Student: The target is the FAS1 domain of fasciclin-like arabinogalactan protein 10 from Arabidopsis thaliana: GVSNITGLLEKAGCKTFANLLVSSGVIKTFESTVEKGLTVFAPSDEAFKARGVPDLTNLTQAEVVSLLEYHALAEYKPKGSLKTNKDAISTLATNGAGKYDLTTSTSGDEVILHTGVGPSRLADTVVDETPVVIFTVDNVL

The starting nanobody, numbered sequentially along its chain, is: QLQLVESGGGLVQAGGSMRLSCAASRNVVFEYQGWHRQAPGKQRELVAKIEGEDIDYADSVKGRFTISRDNTKNTVYLQMNSLKVEDTAVYYCAARLFGSERLYWGQGTQVTVSS

A model of the two together, with the target as the first chain:
């Protein structure tokens, strides 16, 4: 099984995301979720430089936790499942707007994630070892 | 405005222990938190830091000092054991927020180790 989520994220070019998970404590939530299934959409370091990224200097601890939890599902959803998905997908974020889960669409073989802040393309698969799958994404959700 | 406030300094006998605390005025997540010190006539030097999973210490304090943080209290600590006269300095808390290049500093707390 997957036992080093932050190390995998760092190797995949998602060091900002990994450091946020550790500093906020959300990494513990991800680790505790693994047993039941975990899907992670990890923004690349380049994604954190994109337009629309919240100004992290203005976010509280709670807001950072919610932002990070939007990037994970408490279920194993590999790329094939995301490509055929028709329903809104609940994330780990419990304090968000509640009404807006993420949804998916496809463009050829690519999966596009849709949140309230815009689209994000599923890029690389970092690891896919049941019950965990980790993808990189090109925009912060 | 973000402010960092150190506490816990004072006078201690060589061989003794002391714990410094640094409280932030806002409940925020830091990319970097560290302790620096400046002895009279010397440049400010890094003592200990946390950055993500990385914890680093100056060679002169390794094995004697421990940095830690409590996110629920928005506080970072420096536990100093086996203190030496050479540890006498003003100790400053430093922190940097995600998305910022600015390093915030506390006002410092005096640690004096007597023989």

Tutor: Every structure and outcome here comes from computational prediction, with nothing measured in a lab.

Student: The first trial is F98->T. In the binder's CDR3, F98 rests against target N19, L20, S23 and L56. What happens?

Tutor: It is predicted to be severely damaging, and the starting design remains the incumbent. The nanobody can no longer be placed reliably. Threonine is probably too short and polar to replace a ring that reaches two target leucines.

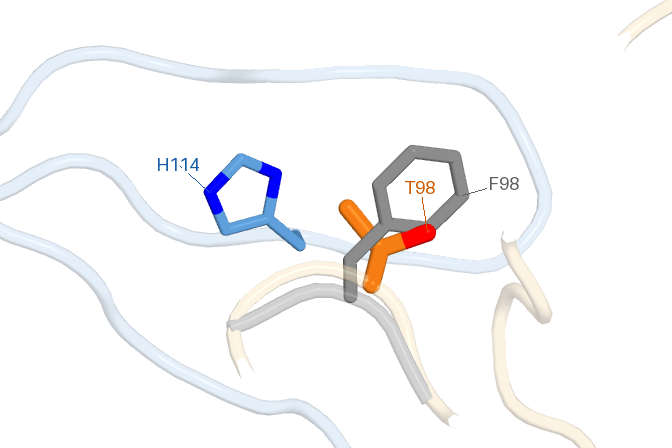
F98->T near target H114, with the old side chain gray, the new one orange and target residues blue. Only one of the repeated predictions is pictured each time, with dashes for its possible hydrogen bonds; the discussion ignores those that don't recur across predictions.

Student: What about G52->F/F98->Q? This replaces the same ring, along with a CDR2 glycine that grazes target N19, V22 and S23.

Tutor: The pair ranks worse and gives no dependable pose. Losing the binder's aromatic F98 is a plausible cause, as before, but the two substitutions cannot be separated.

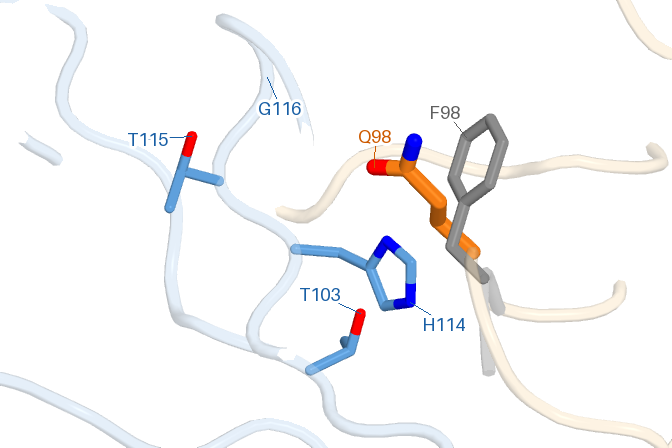
F98->Q with target T103, H114, T115 and G116.

Student: In CDR1, binder N27 makes a backbone-to-backbone hydrogen bond with target Q61. How does N27->Q fare?

Tutor: It is predicted to be tolerated, with no gain, so the incumbent stays. Glutamine keeps the same bond, which makes sense for a contact between main-chain atoms.

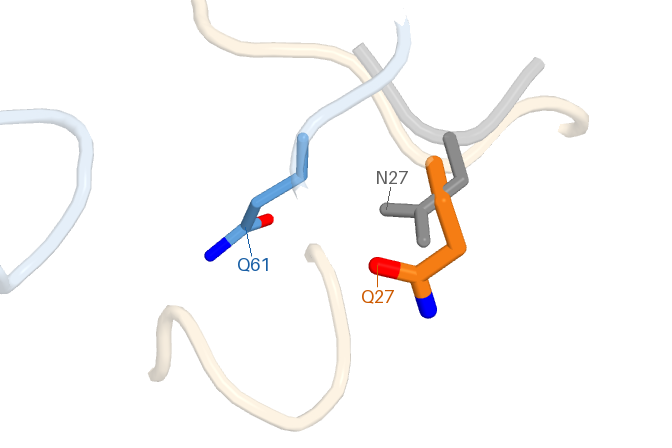
N27->Q beside target Q61.

Student: Its CDR1 neighbor R26 hydrogen-bonds to the backbone of target T57. What does R26->Y do?

Tutor: It ranks far worse, and the binding mode becomes uncertain. Arginine carries hydrogen-bond donors on a long, flexible arm, well suited to a backbone carbonyl. A rigid tyrosine probably cannot reproduce that geometry.

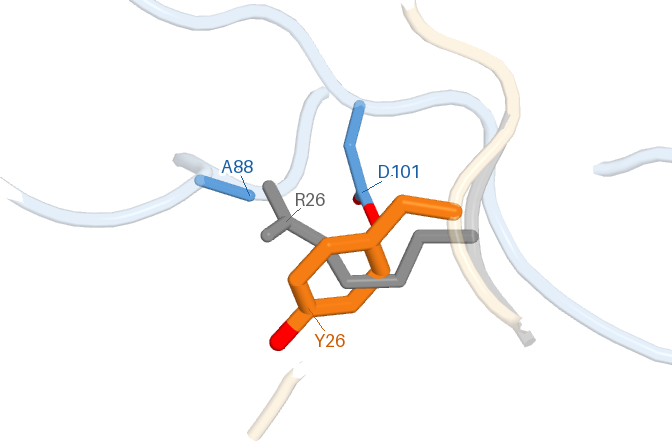
R26->Y with target A88 and D101.

Student: And G52->S/E53->F in CDR2? Beside the lightly touching glycine, binder E53 hydrogen-bonds to target T6, lies against T6 and V22, and sits near the like-charged target E10.

Tutor: That is computed to be unfavorable. No trustworthy pose emerges, so neither substitution can be singled out. Any relief of charge repulsion seems to be outweighed by other costs.

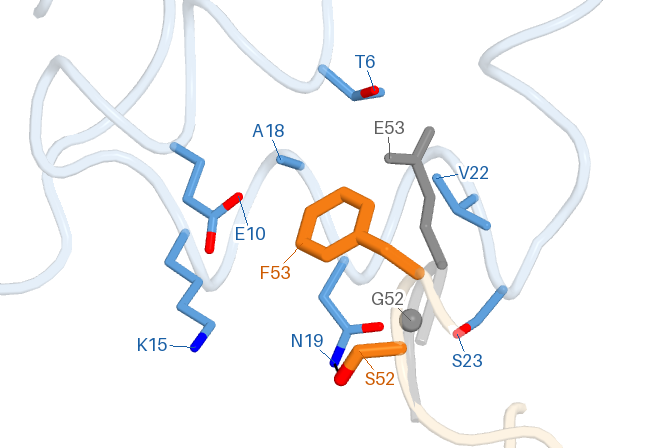
G52->S/E53->F among target residues including T6, E10, N19, V22 and S23.

Student: Suppose only the glycine skimming target N19, V22 and S23 changes, as G52->V?

Tutor: It ranks about the same and is not kept. Valine settles against target N19 and V22, and binder N27 gains contact with target Q61. However, binder E53 loses its hold on target T6, and binder F30 its backbone hydrogen bond to target S23. The gains and losses may cancel.

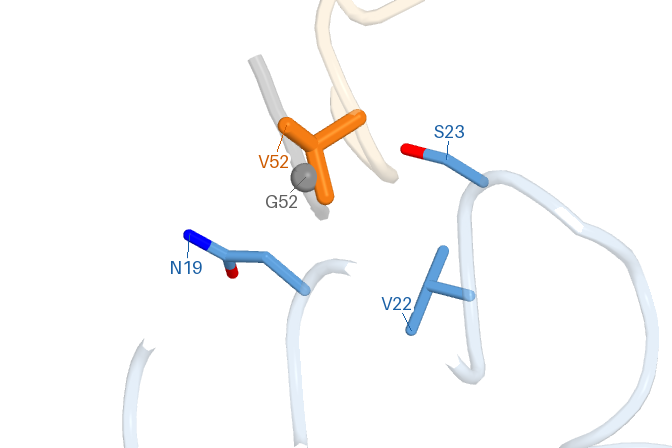
G52->V with target N19, V22 and S23.

Student: In the incumbent, F30 of CDR1 still has that backbone bond to target S23. What comes of F30->W?

Tutor: It is predicted to be damaging, leaving the complex poorly defined. A backbone bond does not explain a side-chain preference. Perhaps the larger ring disturbs the shape of the loop.

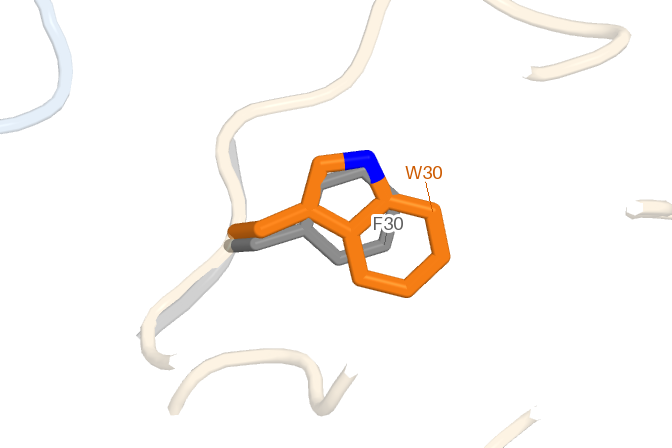
F30->W in close-up, with no target residue drawn.

Student: Binder V28, also in CDR1, only brushes target L59 and Q61. How about V28->G?

Tutor: It ranks slightly better and becomes the incumbent. Glycine itself makes little contact, but binder N27 now leans on target T60 and trades its main-chain bond for a side-chain bond to the backbone of target Q61. Binder F98 also reaches target T16, while the bonds from binder F30 and E53 to target S23 and T6 disappear. Glycine's flexibility may let CDR1 resettle against the target.

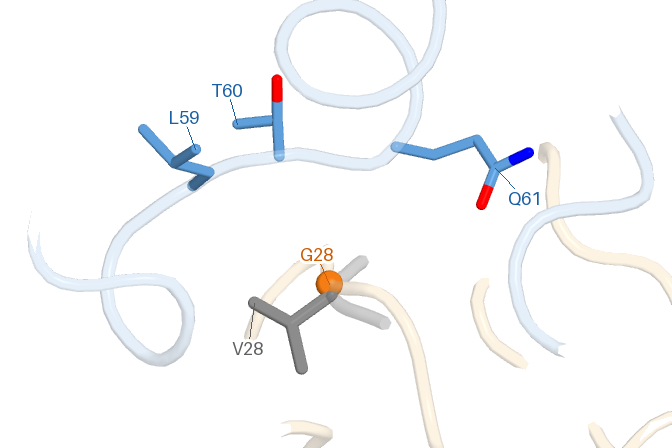
V28->G next to target L59, T60 and Q61.

Student: Next is G52->V/S100->G. Binder G52 now grazes target V22 and S23, and S100 in CDR3 grazes target T57.

Tutor: This is predicted to be strongly advantageous, and both substitutions are carried forward. Valine fits against target N19 and V22, plausibly covering helix surface that glycine leaves open, while binder G100 stays marginal. Binder N27 and L97 gain packing with target Q61 and T57 respectively, and framework N71 bonds to the backbone of target S24. Valine alone is neutral on the starting design, so the gain could reflect S100->G, the glycine now at 28, or their combination with valine.

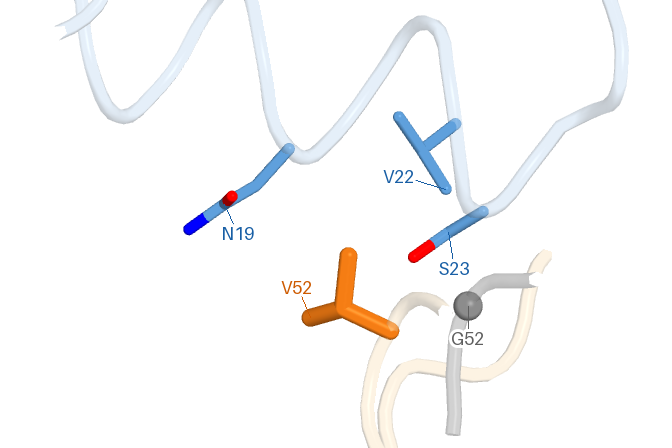
G52->V alongside target N19, V22 and S23.

Student: Binder E53 now just rests on target V22. What is the effect of E53->G?

Tutor: It is computed to be favorable, giving a new incumbent. Glycine hardly reaches target V22, but framework R69 gains a hydrogen bond to the backbone of target S23. The binder's N71 bond is lost, as is the packing of its N27 against target Q61. Removing a charged side chain with no bonding partner on the target may let the nanobody sit more comfortably on the helix.

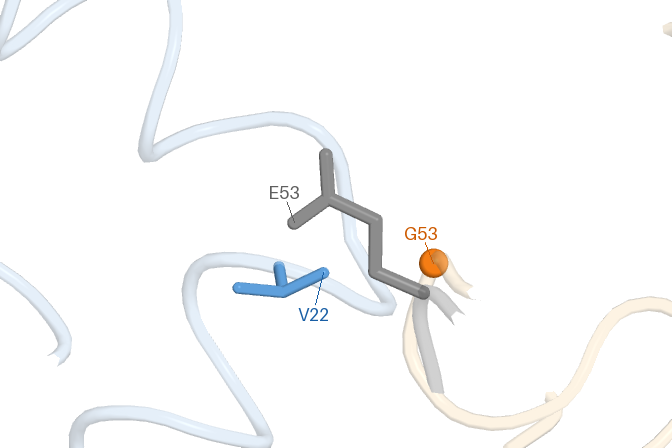
E53->G beside target V22.

Student: What of G28->T/L103->M? Binder G28 lightly touches target L59, T60 and Q61, and L103 in CDR3 has no consistent target contact.

Tutor: The pair ranks worse and is dropped. Threonine bonds to the backbone of target L59, but binder N27 leaves target T60 and reverts to its main-chain bond, and the framework R69 bond goes. The new bond may not repay those losses, though the methionine could also contribute.

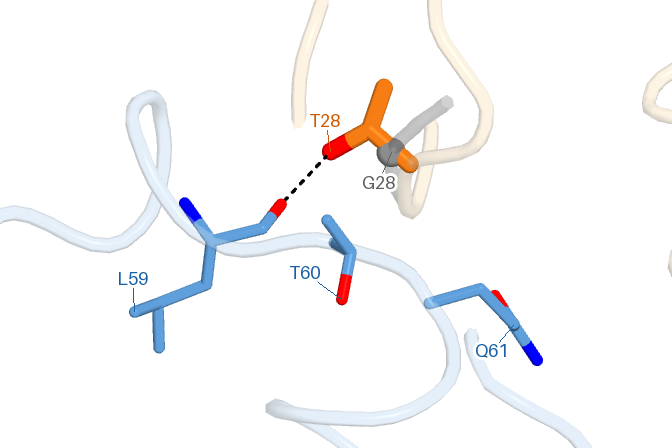
G28->T with target L59, T60 and Q61.

Student: And G28->Y, at that same lightly touching position?

Tutor: It is predicted to be tolerated, without displacing the incumbent. Tyrosine skims target residues T57 through Q61. Binder N27 shifts its packing from target T60 to Q61 and returns to its main-chain bond, binder R26 loses its bond, and framework N71 regains one. There seems to be room for bulk here, but no reward.

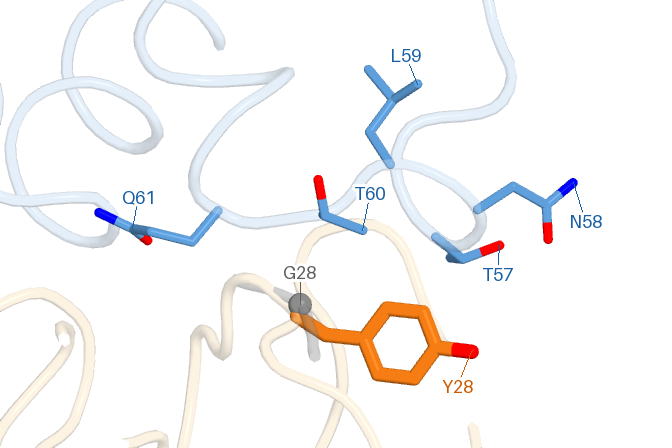
G28->Y along target T57, N58, L59, T60 and Q61.

Student: G28->V puts the starting residue back beside target L59, T60 and Q61. How does it compare?

Tutor: It is computed to be unfavorable, so glycine stays. Valine makes only glancing contact, and the changes elsewhere match those with tyrosine, so contacts do not explain the difference. Valine and threonine both branch next to the backbone, which might restrict the loop in a way that glycine and tyrosine do not.

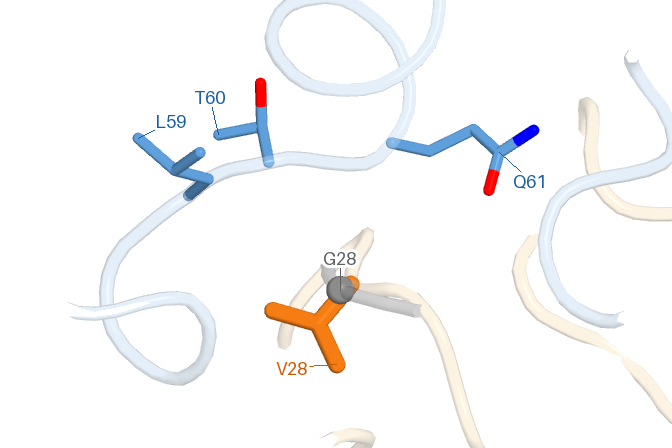
G28->V near target L59, T60 and Q61.

Student: Consider N27->L/V52->N. Binder N27 lies on target T60 and bonds to the backbone of Q61, while binder V52 covers target N19 and V22.

Tutor: That ranks far worse, with no credible placement on the target. Leucine's side chain cannot hydrogen-bond, and asparagine brings a polar group to a site where valine packs. Either mismatch, or both, could be responsible.

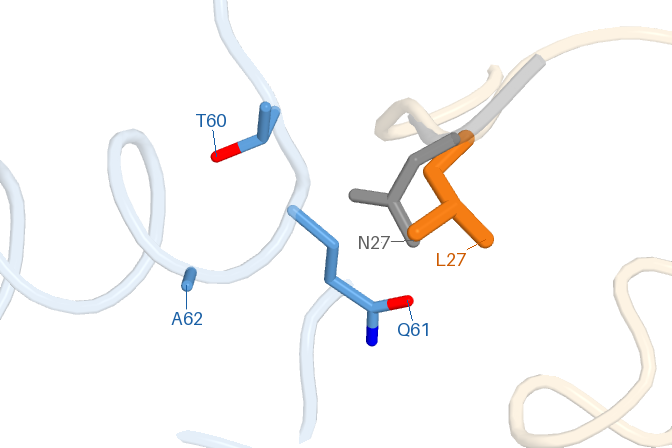
N27->L with target T60, Q61 and A62.

Student: In CDR3, binder G99 makes only faint contact with target T57. What does G99->K give?

Tutor: It is predicted to be highly damaging, and the pose is too uncertain to interpret. This glycine directly follows binder F98, so it may permit a turn or a close approach that positions the ring, which a long, charged lysine could upset.

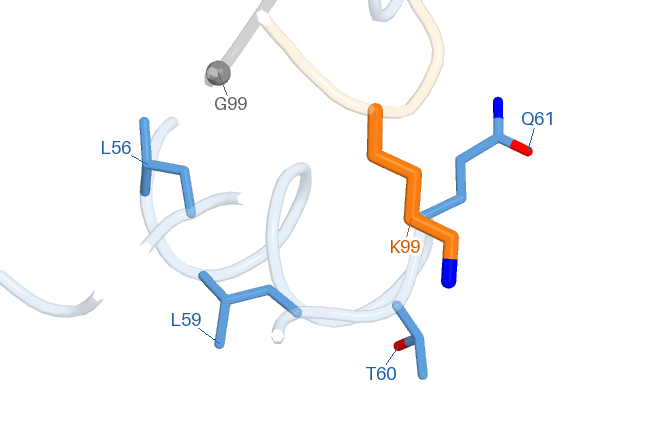
G99->K with target L56, L59, T60 and Q61.

Student: How does F30->Q/V52->T do? Binder F30 now just brushes target S23, and binder V52 sits against target N19 and V22.

Tutor: It is computed to be very unfavorable, with no reliable arrangement of the complex. Threonine keeps valine's shape but adds a hydroxyl, while glutamine replaces a ring with an amide. Lost hydrophobic character at either site may be the cause.

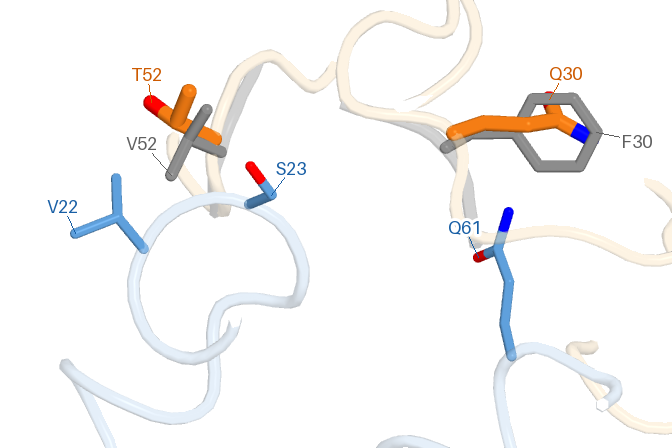
F30->Q/V52->T with target V22, S23 and Q61.

Student: And F30->N alone, replacing that ring at the edge of target S23?

Tutor: It ranks far worse and yields no convincing pose, so changing this position is enough for a large loss. Its slight target contact does not account for that. Since tryptophan also does poorly, phenylalanine may have the size and hydrophobicity needed to support CDR1.

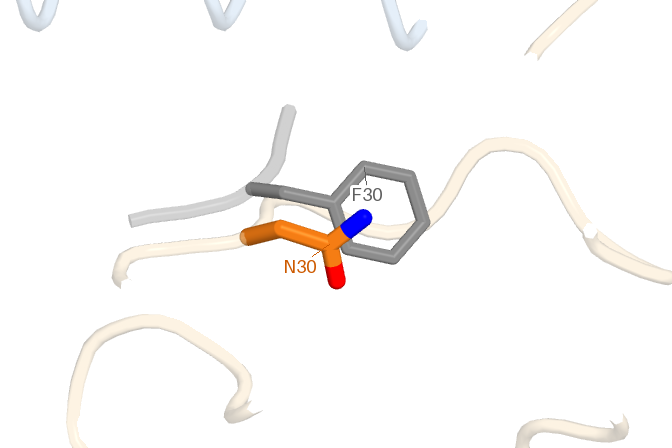
F30->N in close-up, with no target residue drawn.

Student: Which design comes out best overall?

Tutor: The one carrying V28->G/G52->V/E53->G/S100->G. It ranks far better than the start, with a predicted interface of moderate confidence: QLQLVESGGGLVQAGGSMRLSCAASRNGVFEYQGWHRQAPGKQRELVAKIEVGDIDYADSVKGRFTISRDNTKNTVYLQMNSLKVEDTAVYYCAARLFGGERLYWGQGTQVTVSS

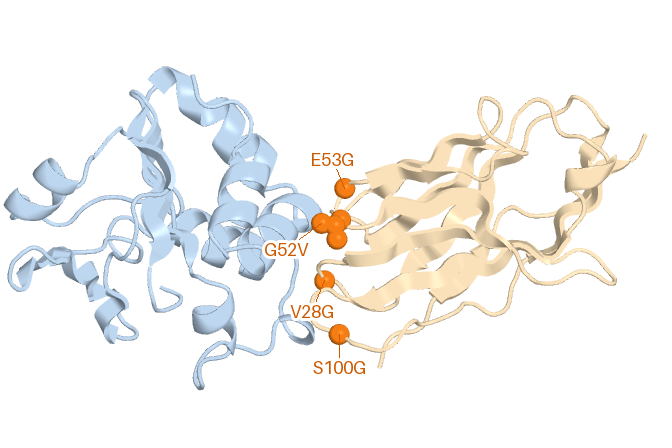
The final complex, with the target pale blue, the binder pale orange and the side chains that differ from the start as orange spheres.

Student: So what does this target want from a binder?

Tutor: The predictions favor nonpolar side chains against its helices. Binder F98 lays an aromatic ring across target T16, N19, L20, S23 and L56, and the compact binder V52 covers target N19 and V22. Binder V29 meets target S23, S24, Q61 and V64, and binder L97 meets target T57, though neither is varied here.

Around that packing, they favor hydrogen-bond donors that reach the target's backbone: binder R26 to T57, N27 to Q61 and R69 to S23. They also favor phenylalanine at binder position 30 and glycine at 28, 53 and 99, with glycine at 100 supported only alongside V52.

They disfavor polar replacements for the binder's F30 or F98, tryptophan at 30, tyrosine at 26, lysine at 99 and, more tentatively, side chains that branch next to the backbone at 28.